The target is an MGMT family protein from the Bacteroidota/Chlorobiota group.

Target sequence: MENTGKQQGKSSPKFFREENFFDRVYELVGQIPFGMVSTYGSIAKALGAASSSRMVGYALTCAAGTDIPCHRVVNRFGALTGRLHFGNPNLMRQLLEAEGITFRPDGTVDMEKHLYDFLKAKKLPR

Starting minibinder sequence: DSAIQEFIRFAASRHVKARRRGINYTDEEMRPKFIEGAQPDGPIPEEELEEYYQQFLRIVEELEQ

Predicted structure:
Amino acid sequence: MENTGKQQGKSSPKFFREENFFDRVYELVGQIPFGMVSTYGSIAKALGAASSSRMVGYALTCAAGTDIPCHRVVNRFGALTGRLHFGNPNLMRQLLEAEGITFRPDGTVDMEKHLYDFLKAKKLPR
Amino acid sequence: DSAIQEFIRFAASRHVKARRRGINYTDEEMRPKFIEGAQPDGPIPEEELEEYYQQFLRIVEELEQ
């Protein structure tokens, strides 16, 4: 009746908390390739929590000033709704343009060219 | 409608938990974070957004008692 299996670090079940959600969001955002974007909804769906797109957006605001490429997350239309967190309202677009991302005349990302789909990503070796 | 109410409670819970760990966001820091989460599909009317933010603040107070 002992659970003396492989050491799983210092975490315990009572600390299995909502912060796993934030960490999982950041992990997925970090997988978005240079020159591509994803959406709040696609990230929520990949987490198995399709209704949590607002919570994904909130989590990204908490990553400001980190190496997490939050600029690669746009809304389902390709609009830069997260731009307010970059201090300069044009910075998010400038970061995306520096990666080669192109925009439609209405200011949204050309999603046909740049959308990254987590569900179609290569299966990682196990 | 009910999705925004779930978000408000989620954000309030997260804010209270951050405060318990000593992370105290000012209103100036917190408002942009709330706004991005509240409108992932583009802007909502400013009056409605302000009402939601005030609901968020009230729930934070309730959770902290």

All structures and effects on binding described here are computed predictions, not measurements.

After Ala3→Tyr, the binder is predicted to hold the target more loosely than the starting design, which serves as the reference until a candidate improves on it. Ala3, in the first helix, only grazes target Arg54. The tyrosine variant cannot be placed reliably, so its contacts offer no explanation.

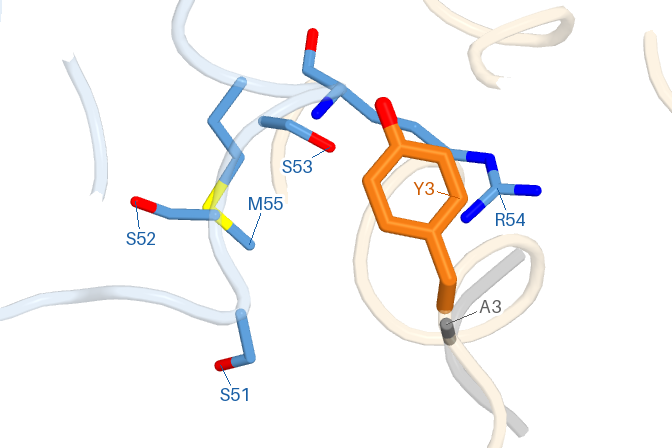
Ala3→Tyr laid onto the reference pose near target Ser51 to Met55, with the old side chain gray, the new one orange and target residues blue. Here and below, any dashes link polar atoms that lie close in one sampled model; the text counts only contacts that most of the models share.

Versus the reference, the candidate combining Arg14→Ser and Glu36→Phe is predicted to bind far better. In the second helix, Glu36 hydrogen-bonds to target Tyr40 and His85; phenylalanine instead lies against both, keeps the contacts with target Gly57, Thr61 and Gly82, and adds Thr81. A surface of rings and glycines plausibly suits a flat, nonpolar side chain better than a charged one. In the first helix, Ser14 keeps target Phe22 but gives up Tyr58, which binder Lys33 now meets, while binder Ser13 gains a hydrogen bond to target Glu18. The credit cannot be divided, and both replacements enter the reference.

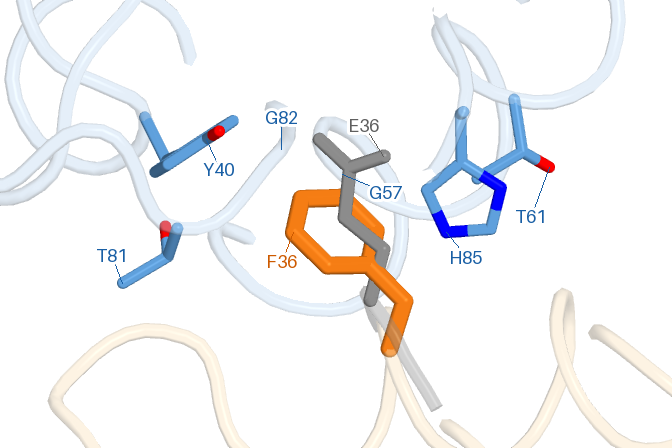
Glu36→Phe among target Tyr40, Gly57, Thr61, Thr81, Gly82 and His85.

The model estimates that His15→Tyr with Ala38→Leu diminishes binding. Binder position 15 only brushes target Tyr58 either way, and position 38 keeps its backbone hydrogen bond to target Arg54. Elsewhere, binder Pro40 gains a backbone hydrogen bond to target Thr81, but binder Arg21 loses a salt bridge to target Glu19 and binder Lys33 leaves target Tyr58. These indirect losses may account for the decline, and the pair is dropped.

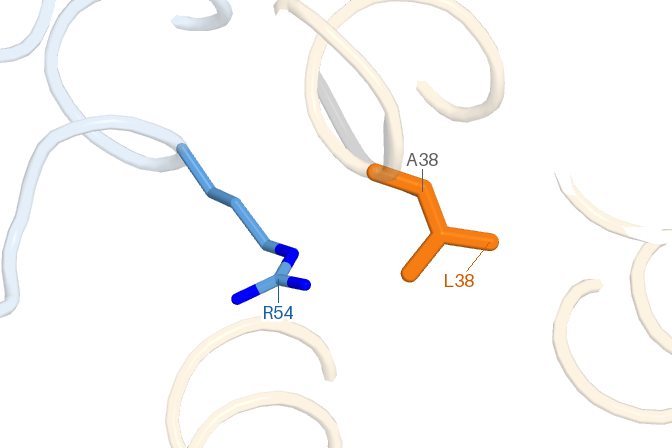
Ala38→Leu beside target Arg54.

Against the target, Gly37→Leu makes for a far worse predicted binder. Gly37, in the second helix, lies just within reach of target Arg54 and Tyr58. The variant has no dependable pose, but a reasonable inference is that the helix approaches too closely here to accommodate leucine. Glycine stays.

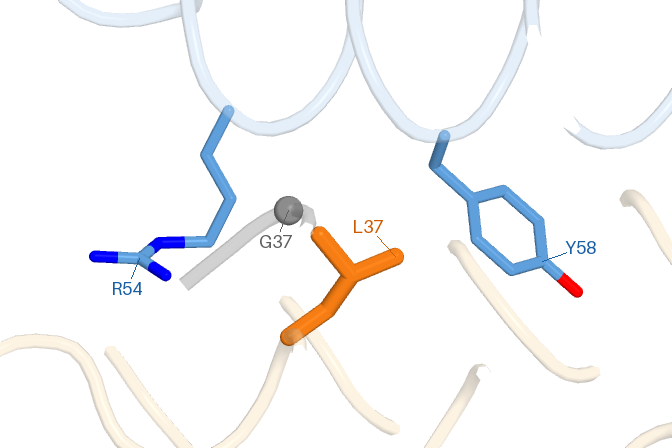
Gly37→Leu beside target Arg54 and Tyr58.

Pro32→Asp is expected to strengthen the complex. Both residues merely skim target His85, so direct contact does not explain the gain. Binder Lys33 moves its hydrogen bond from the backbone of target Thr61 to the side chain, binder Asp41 gains one to the backbone of target Arg76, and binder Met30 leaves target Tyr58. Removing a proline may let the second helix settle more favorably. Asp32 is carried forward.

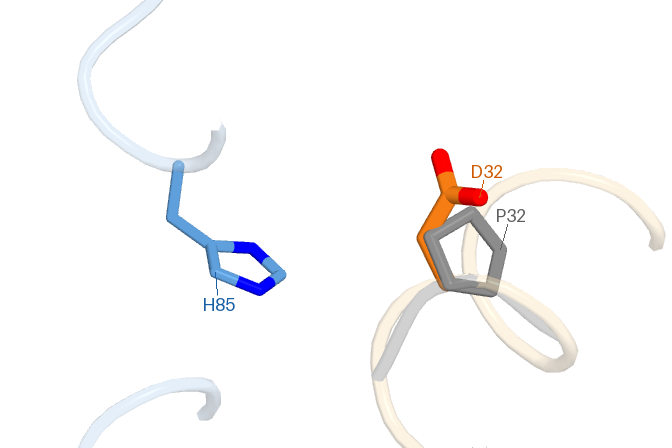
Pro32→Asp near target His85.

The model suggests that Lys33→Val with Asp41→Val greatly hinders recognition of the target. In the reference, binder Lys33 rests against target Tyr58 and hydrogen-bonds to Thr61, while the binder's loop residue Asp41 bonds to the backbone of target Arg76. Valine side chains can make neither bond, a possible cause, although the variant's placement is uncertain. Neither replacement is kept.

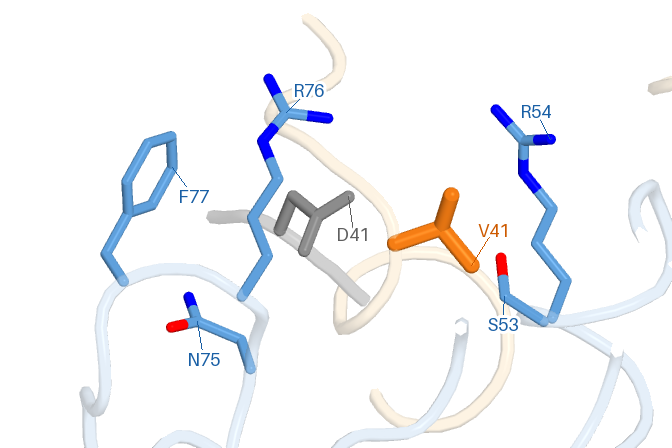
Asp41→Val laid onto the reference pose near target Ser53, Arg54, Asn75, Arg76 and Phe77.

After Glu6→Ala and Phe36→Arg, the modelled binder holds the target far more loosely than the reference does. Ala6 retains little of the glutamate's contact with target Met55. Arg36 abandons the ring's whole site for target Leu84, touching it and bonding to its backbone, while binder Lys33 and Asp41 also lose interactions. Vacating that site is a likely cost, though not an isolated one, and the reference stands.

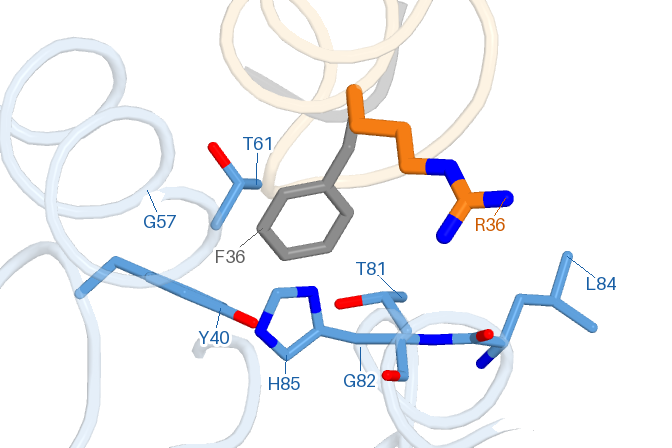
Phe36→Arg with target Tyr40, Gly57, Thr61, Leu84 and His85.

Versus the reference, Glu6→Tyr with Phe10→Tyr is predicted to bind worse. Binder position 6 still meets target Met55. Tyr10 preserves the phenylalanine's contacts with target Glu18, Phe21, Phe22 and Met55 but loses Tyr58. A hydroxyl may fit poorly in this largely nonpolar patch, although either replacement could be responsible. Both are set aside.

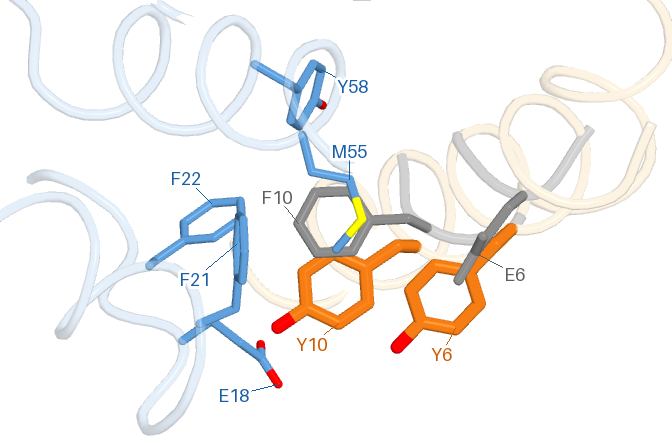
Phe10→Tyr and Glu6→Tyr with target Glu18, Phe21, Phe22, Met55 and Tyr58.

The model estimates that Tyr25→Val with Phe36→Gln reduces binding. In the binder's loop, position 25 loses a faint contact with target Cys62. Gln36 touches target Thr61 and hydrogen-bonds to His85 but leaves the rest of the ring's site uncovered, and binder Lys33 and Asp41 lose their hydrogen bonds. The new polar bond apparently does not repay these losses, and the reference is retained.

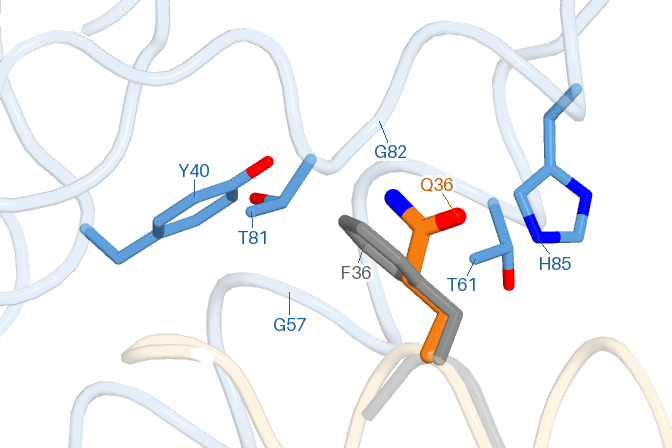
Phe36→Gln with target Tyr40, Gly57, Thr61 and His85.

Phe34→Tyr makes for a far worse binder in the prediction. Phe34, in the second helix, has only marginal contact with target Tyr58, and the variant yields no trustworthy pose. The ring may chiefly support the binder's own core, where a hydroxyl would be costly to bury. Phenylalanine remains.

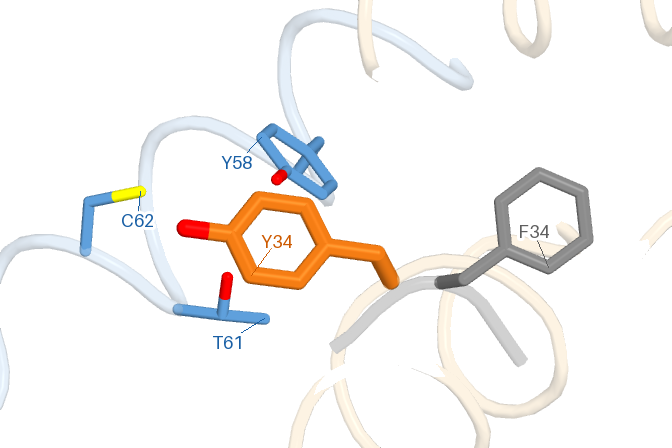
Phe34→Tyr laid onto the reference pose near target Tyr58, Thr61 and Cys62.

Lys33→Ile with Phe36→Leu is expected to weaken the complex greatly. Ile33 still lies against target Tyr58 and Thr61 but lacks the hydrogen bond, and Leu36 reaches only target Leu84 and His85. Binder Ser14 picks up target Tyr58, while binder Asp41 parts from target Arg76. Nonpolar character alone thus seems insufficient for this pair of positions, and the candidate is discarded.

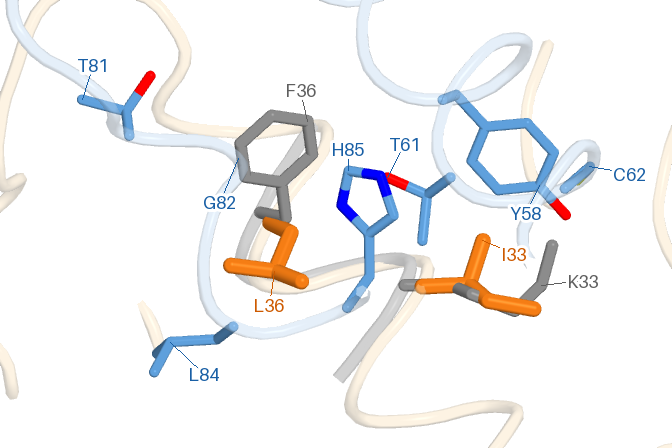
Phe36→Leu and Lys33→Ile with target Tyr58, Thr61, Leu84 and His85.

The model suggests that Pro40→Ile enhances recognition of the target. The binder's loop proline sits against target Tyr40 and Arg54; isoleucine keeps both and extends to Ser53 and Gly57. Next door, binder Asp41 exchanges target Arg76 for a hydrogen bond to Ser53 and a salt bridge with Arg54, and farther off binder Ser14 settles against target Phe22. The branched side chain probably fills the surface more fully while letting the loop adjust. This candidate becomes the reference.

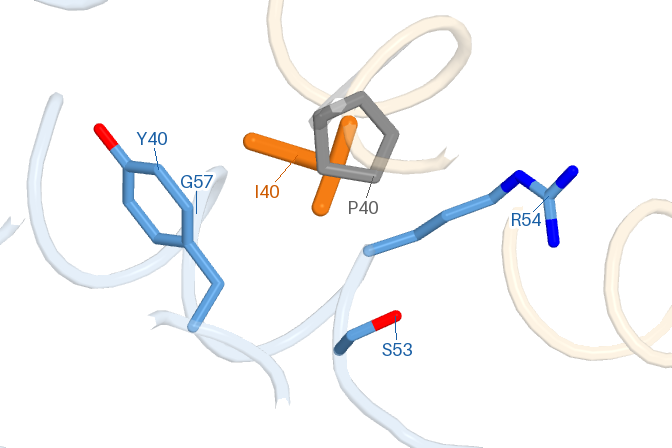
Pro40→Ile with target Tyr40, Ser53, Arg54 and Gly57.

After Phe34→Glu, the binder's predicted hold is far looser than that of the reference. Glu34 makes no lasting target contact. Although binder Ser14 gains target Tyr58, binder Glu6 and Lys33 lose their packing against target Met55 and Thr61, respectively, and binder Ala38 loses its backbone bond to target Arg54. Such scattered losses, like the tyrosine result, suggest a structural role for Phe34, which is kept.

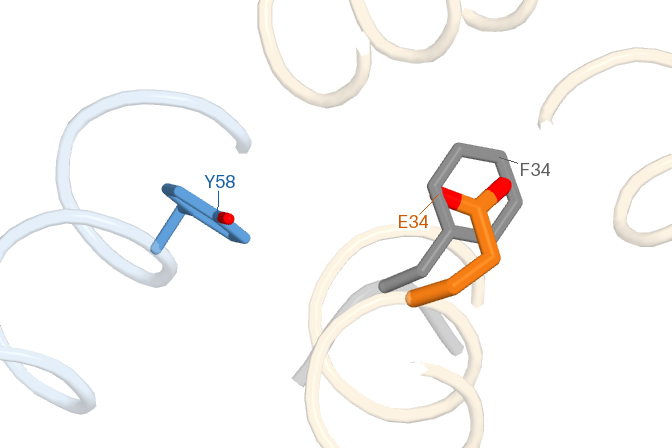
Phe34→Glu near target Tyr58.

Versus the reference, Ala11→Val is predicted to bind about equally well. Either residue contacts target Tyr58 from the first helix. Binder Met30 gains contact with that ring as binder Phe7 loses it, and the hydrogen bond from binder Lys33 returns to the backbone of target Thr61. The exchanges appear to cancel, and Ala11 stays.

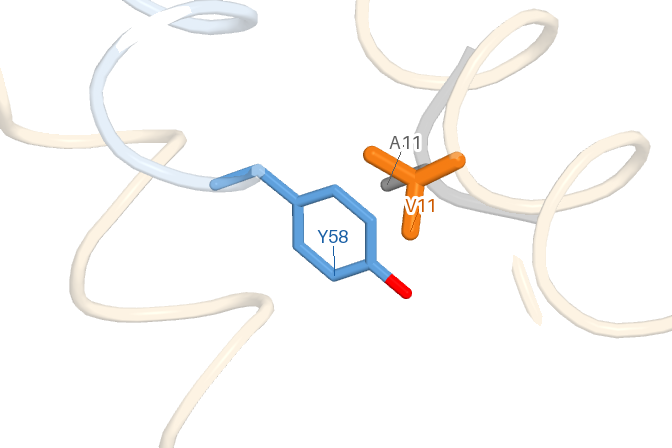
Ala11→Val beside target Tyr58.

The model estimates that Ile4→Met with Phe7→Tyr leaves binding essentially unchanged. In the first helix, position 4 still leans on target Arg54, and position 7 on target Arg54, Met55 and Tyr58. Retaining a nonpolar chain and an aromatic ring seems sufficient, and the reference is unaltered.

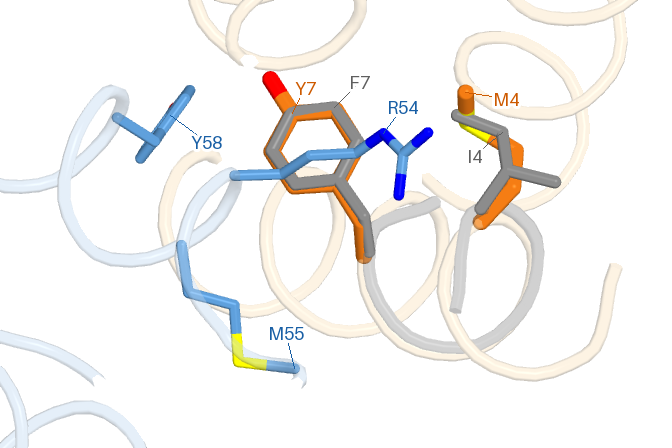
Phe7→Tyr and Ile4→Met with target Arg54, Met55 and Tyr58.

Asp41→His makes for a binder of much the same predicted strength. Histidine gives up the hydrogen bond to target Ser53 and the salt bridge with Arg54, only grazing these residues and Arg76, and binder Ile40 loses target Gly57. A salt bridge between binder Arg21 and target Glu19 may compensate, or the aspartate's bonds may contribute little. Asp41 is retained.

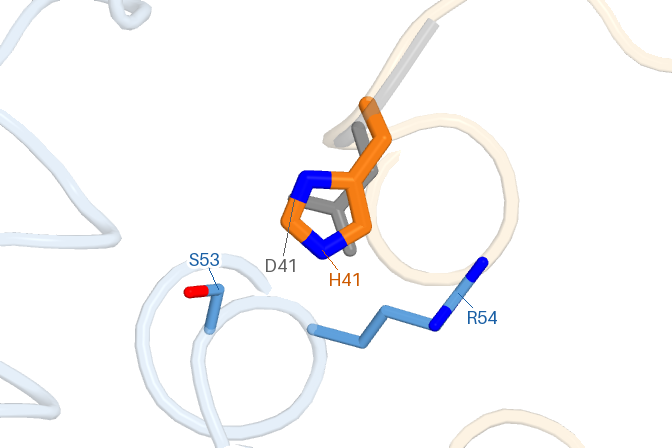
Asp41→His near target Ser53 and Arg54.

Ile4→Glu with Phe36→Ala is expected to weaken the complex. Glu4 turns a packing contact with target Arg54 into a salt bridge, but Ala36 keeps only target His85, and the binder shifts. Binder Ile40 gains a backbone bond to target Thr81, while binder Asp41 loses its bridge to target Arg54 and binder Glu6 leaves target Met55. The missing ring is again a plausible cause, and neither replacement is adopted.

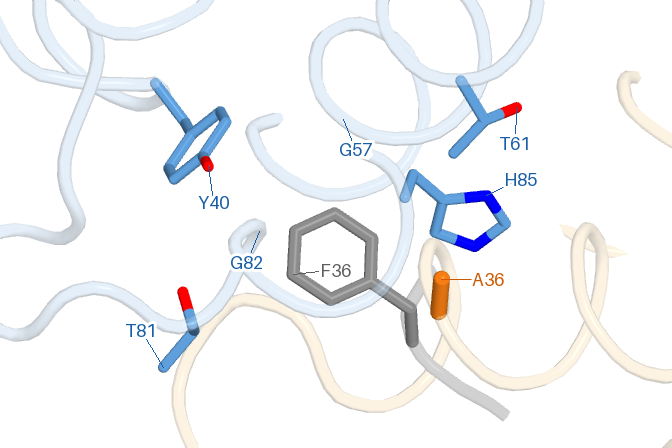
Phe36→Ala with target Tyr40, Gly57, Thr61 and His85.

The model suggests that Phe7→Ala severely hinders recognition. Binder Phe7 spans target Arg54, Met55 and Tyr58, whereas alanine reaches only Arg54, whose salt bridge with binder Asp41 also disappears. This lone replacement points to a need for bulk here, and Phe7 stays.

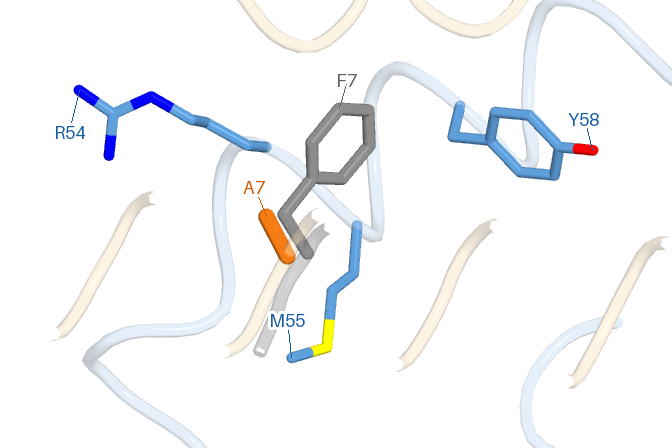
Phe7→Ala with target Arg54, Met55 and Tyr58.

After Phe7→Tyr alone, the binder is predicted to hold on about as tightly as the reference does. Tyrosine covers target Arg54, Met55 and Tyr58 as phenylalanine does, and binder Ser14 gains contact with target Tyr58. The ring appears to be what matters, with the hydroxyl merely tolerated, so the reference stands.

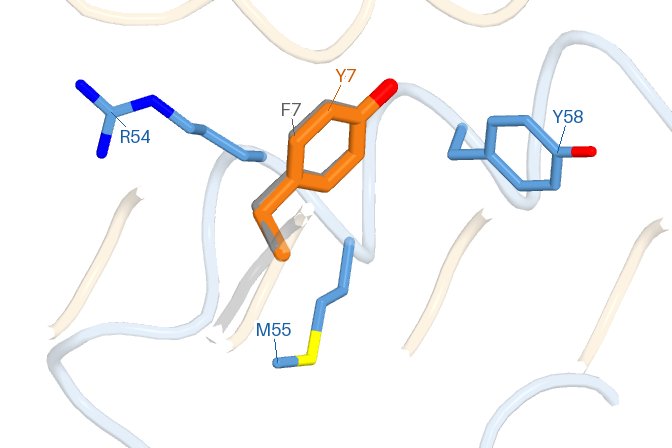
Phe7→Tyr with target Arg54, Met55 and Tyr58.

The best design overall carries Arg14→Ser, Pro32→Asp, Glu36→Phe and Pro40→Ile. Its interface is modelled with confidence, and it is predicted to bind far better than the start.

Final sequence: DSAIQEFIRFAASSHVKARRRGINYTDEEMRDKFIFGAQIDGPIPEEELEEYYQQFLRIVEELEQ

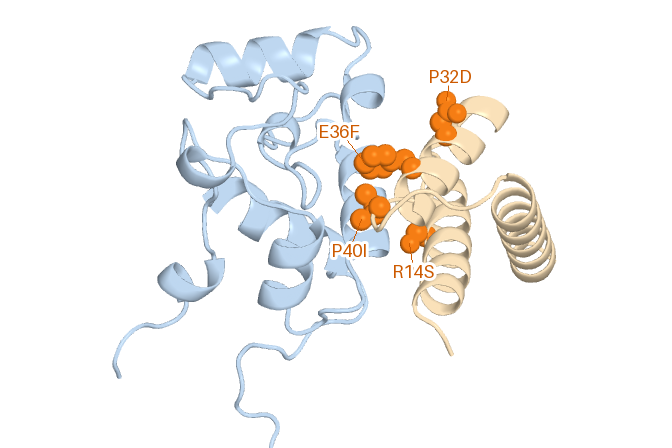
The final complex, with the target pale blue, the binder pale orange and side chains that differ from the start as orange spheres.

The predictions favor a binder that covers this target's helices with aromatic rings. Binder position 7 accepts phenylalanine or tyrosine against target Arg54, Met55 and Tyr58, and binder Phe10 covers target Phe21, Phe22, Met55 and Tyr58. Binder Phe36 spans the surface from target Tyr40 to His85; candidates with arginine, glutamine, leucine or alanine there all fare worse, though each carries a second replacement. Isoleucine is favored over proline at binder position 40, and aspartate over proline at 32. Hydrogen bonds from binder Lys33 to target Thr61 and from the backbone of binder Ala38 to target Arg54 accompany this packing, while binder position 41 tolerates aspartate or histidine, and position 11 alanine or valine. Within the binder, the predictions argue against tyrosine at position 3 and, more strongly, against removing the ring at 7, adding polarity at 34 or placing bulk at Gly37.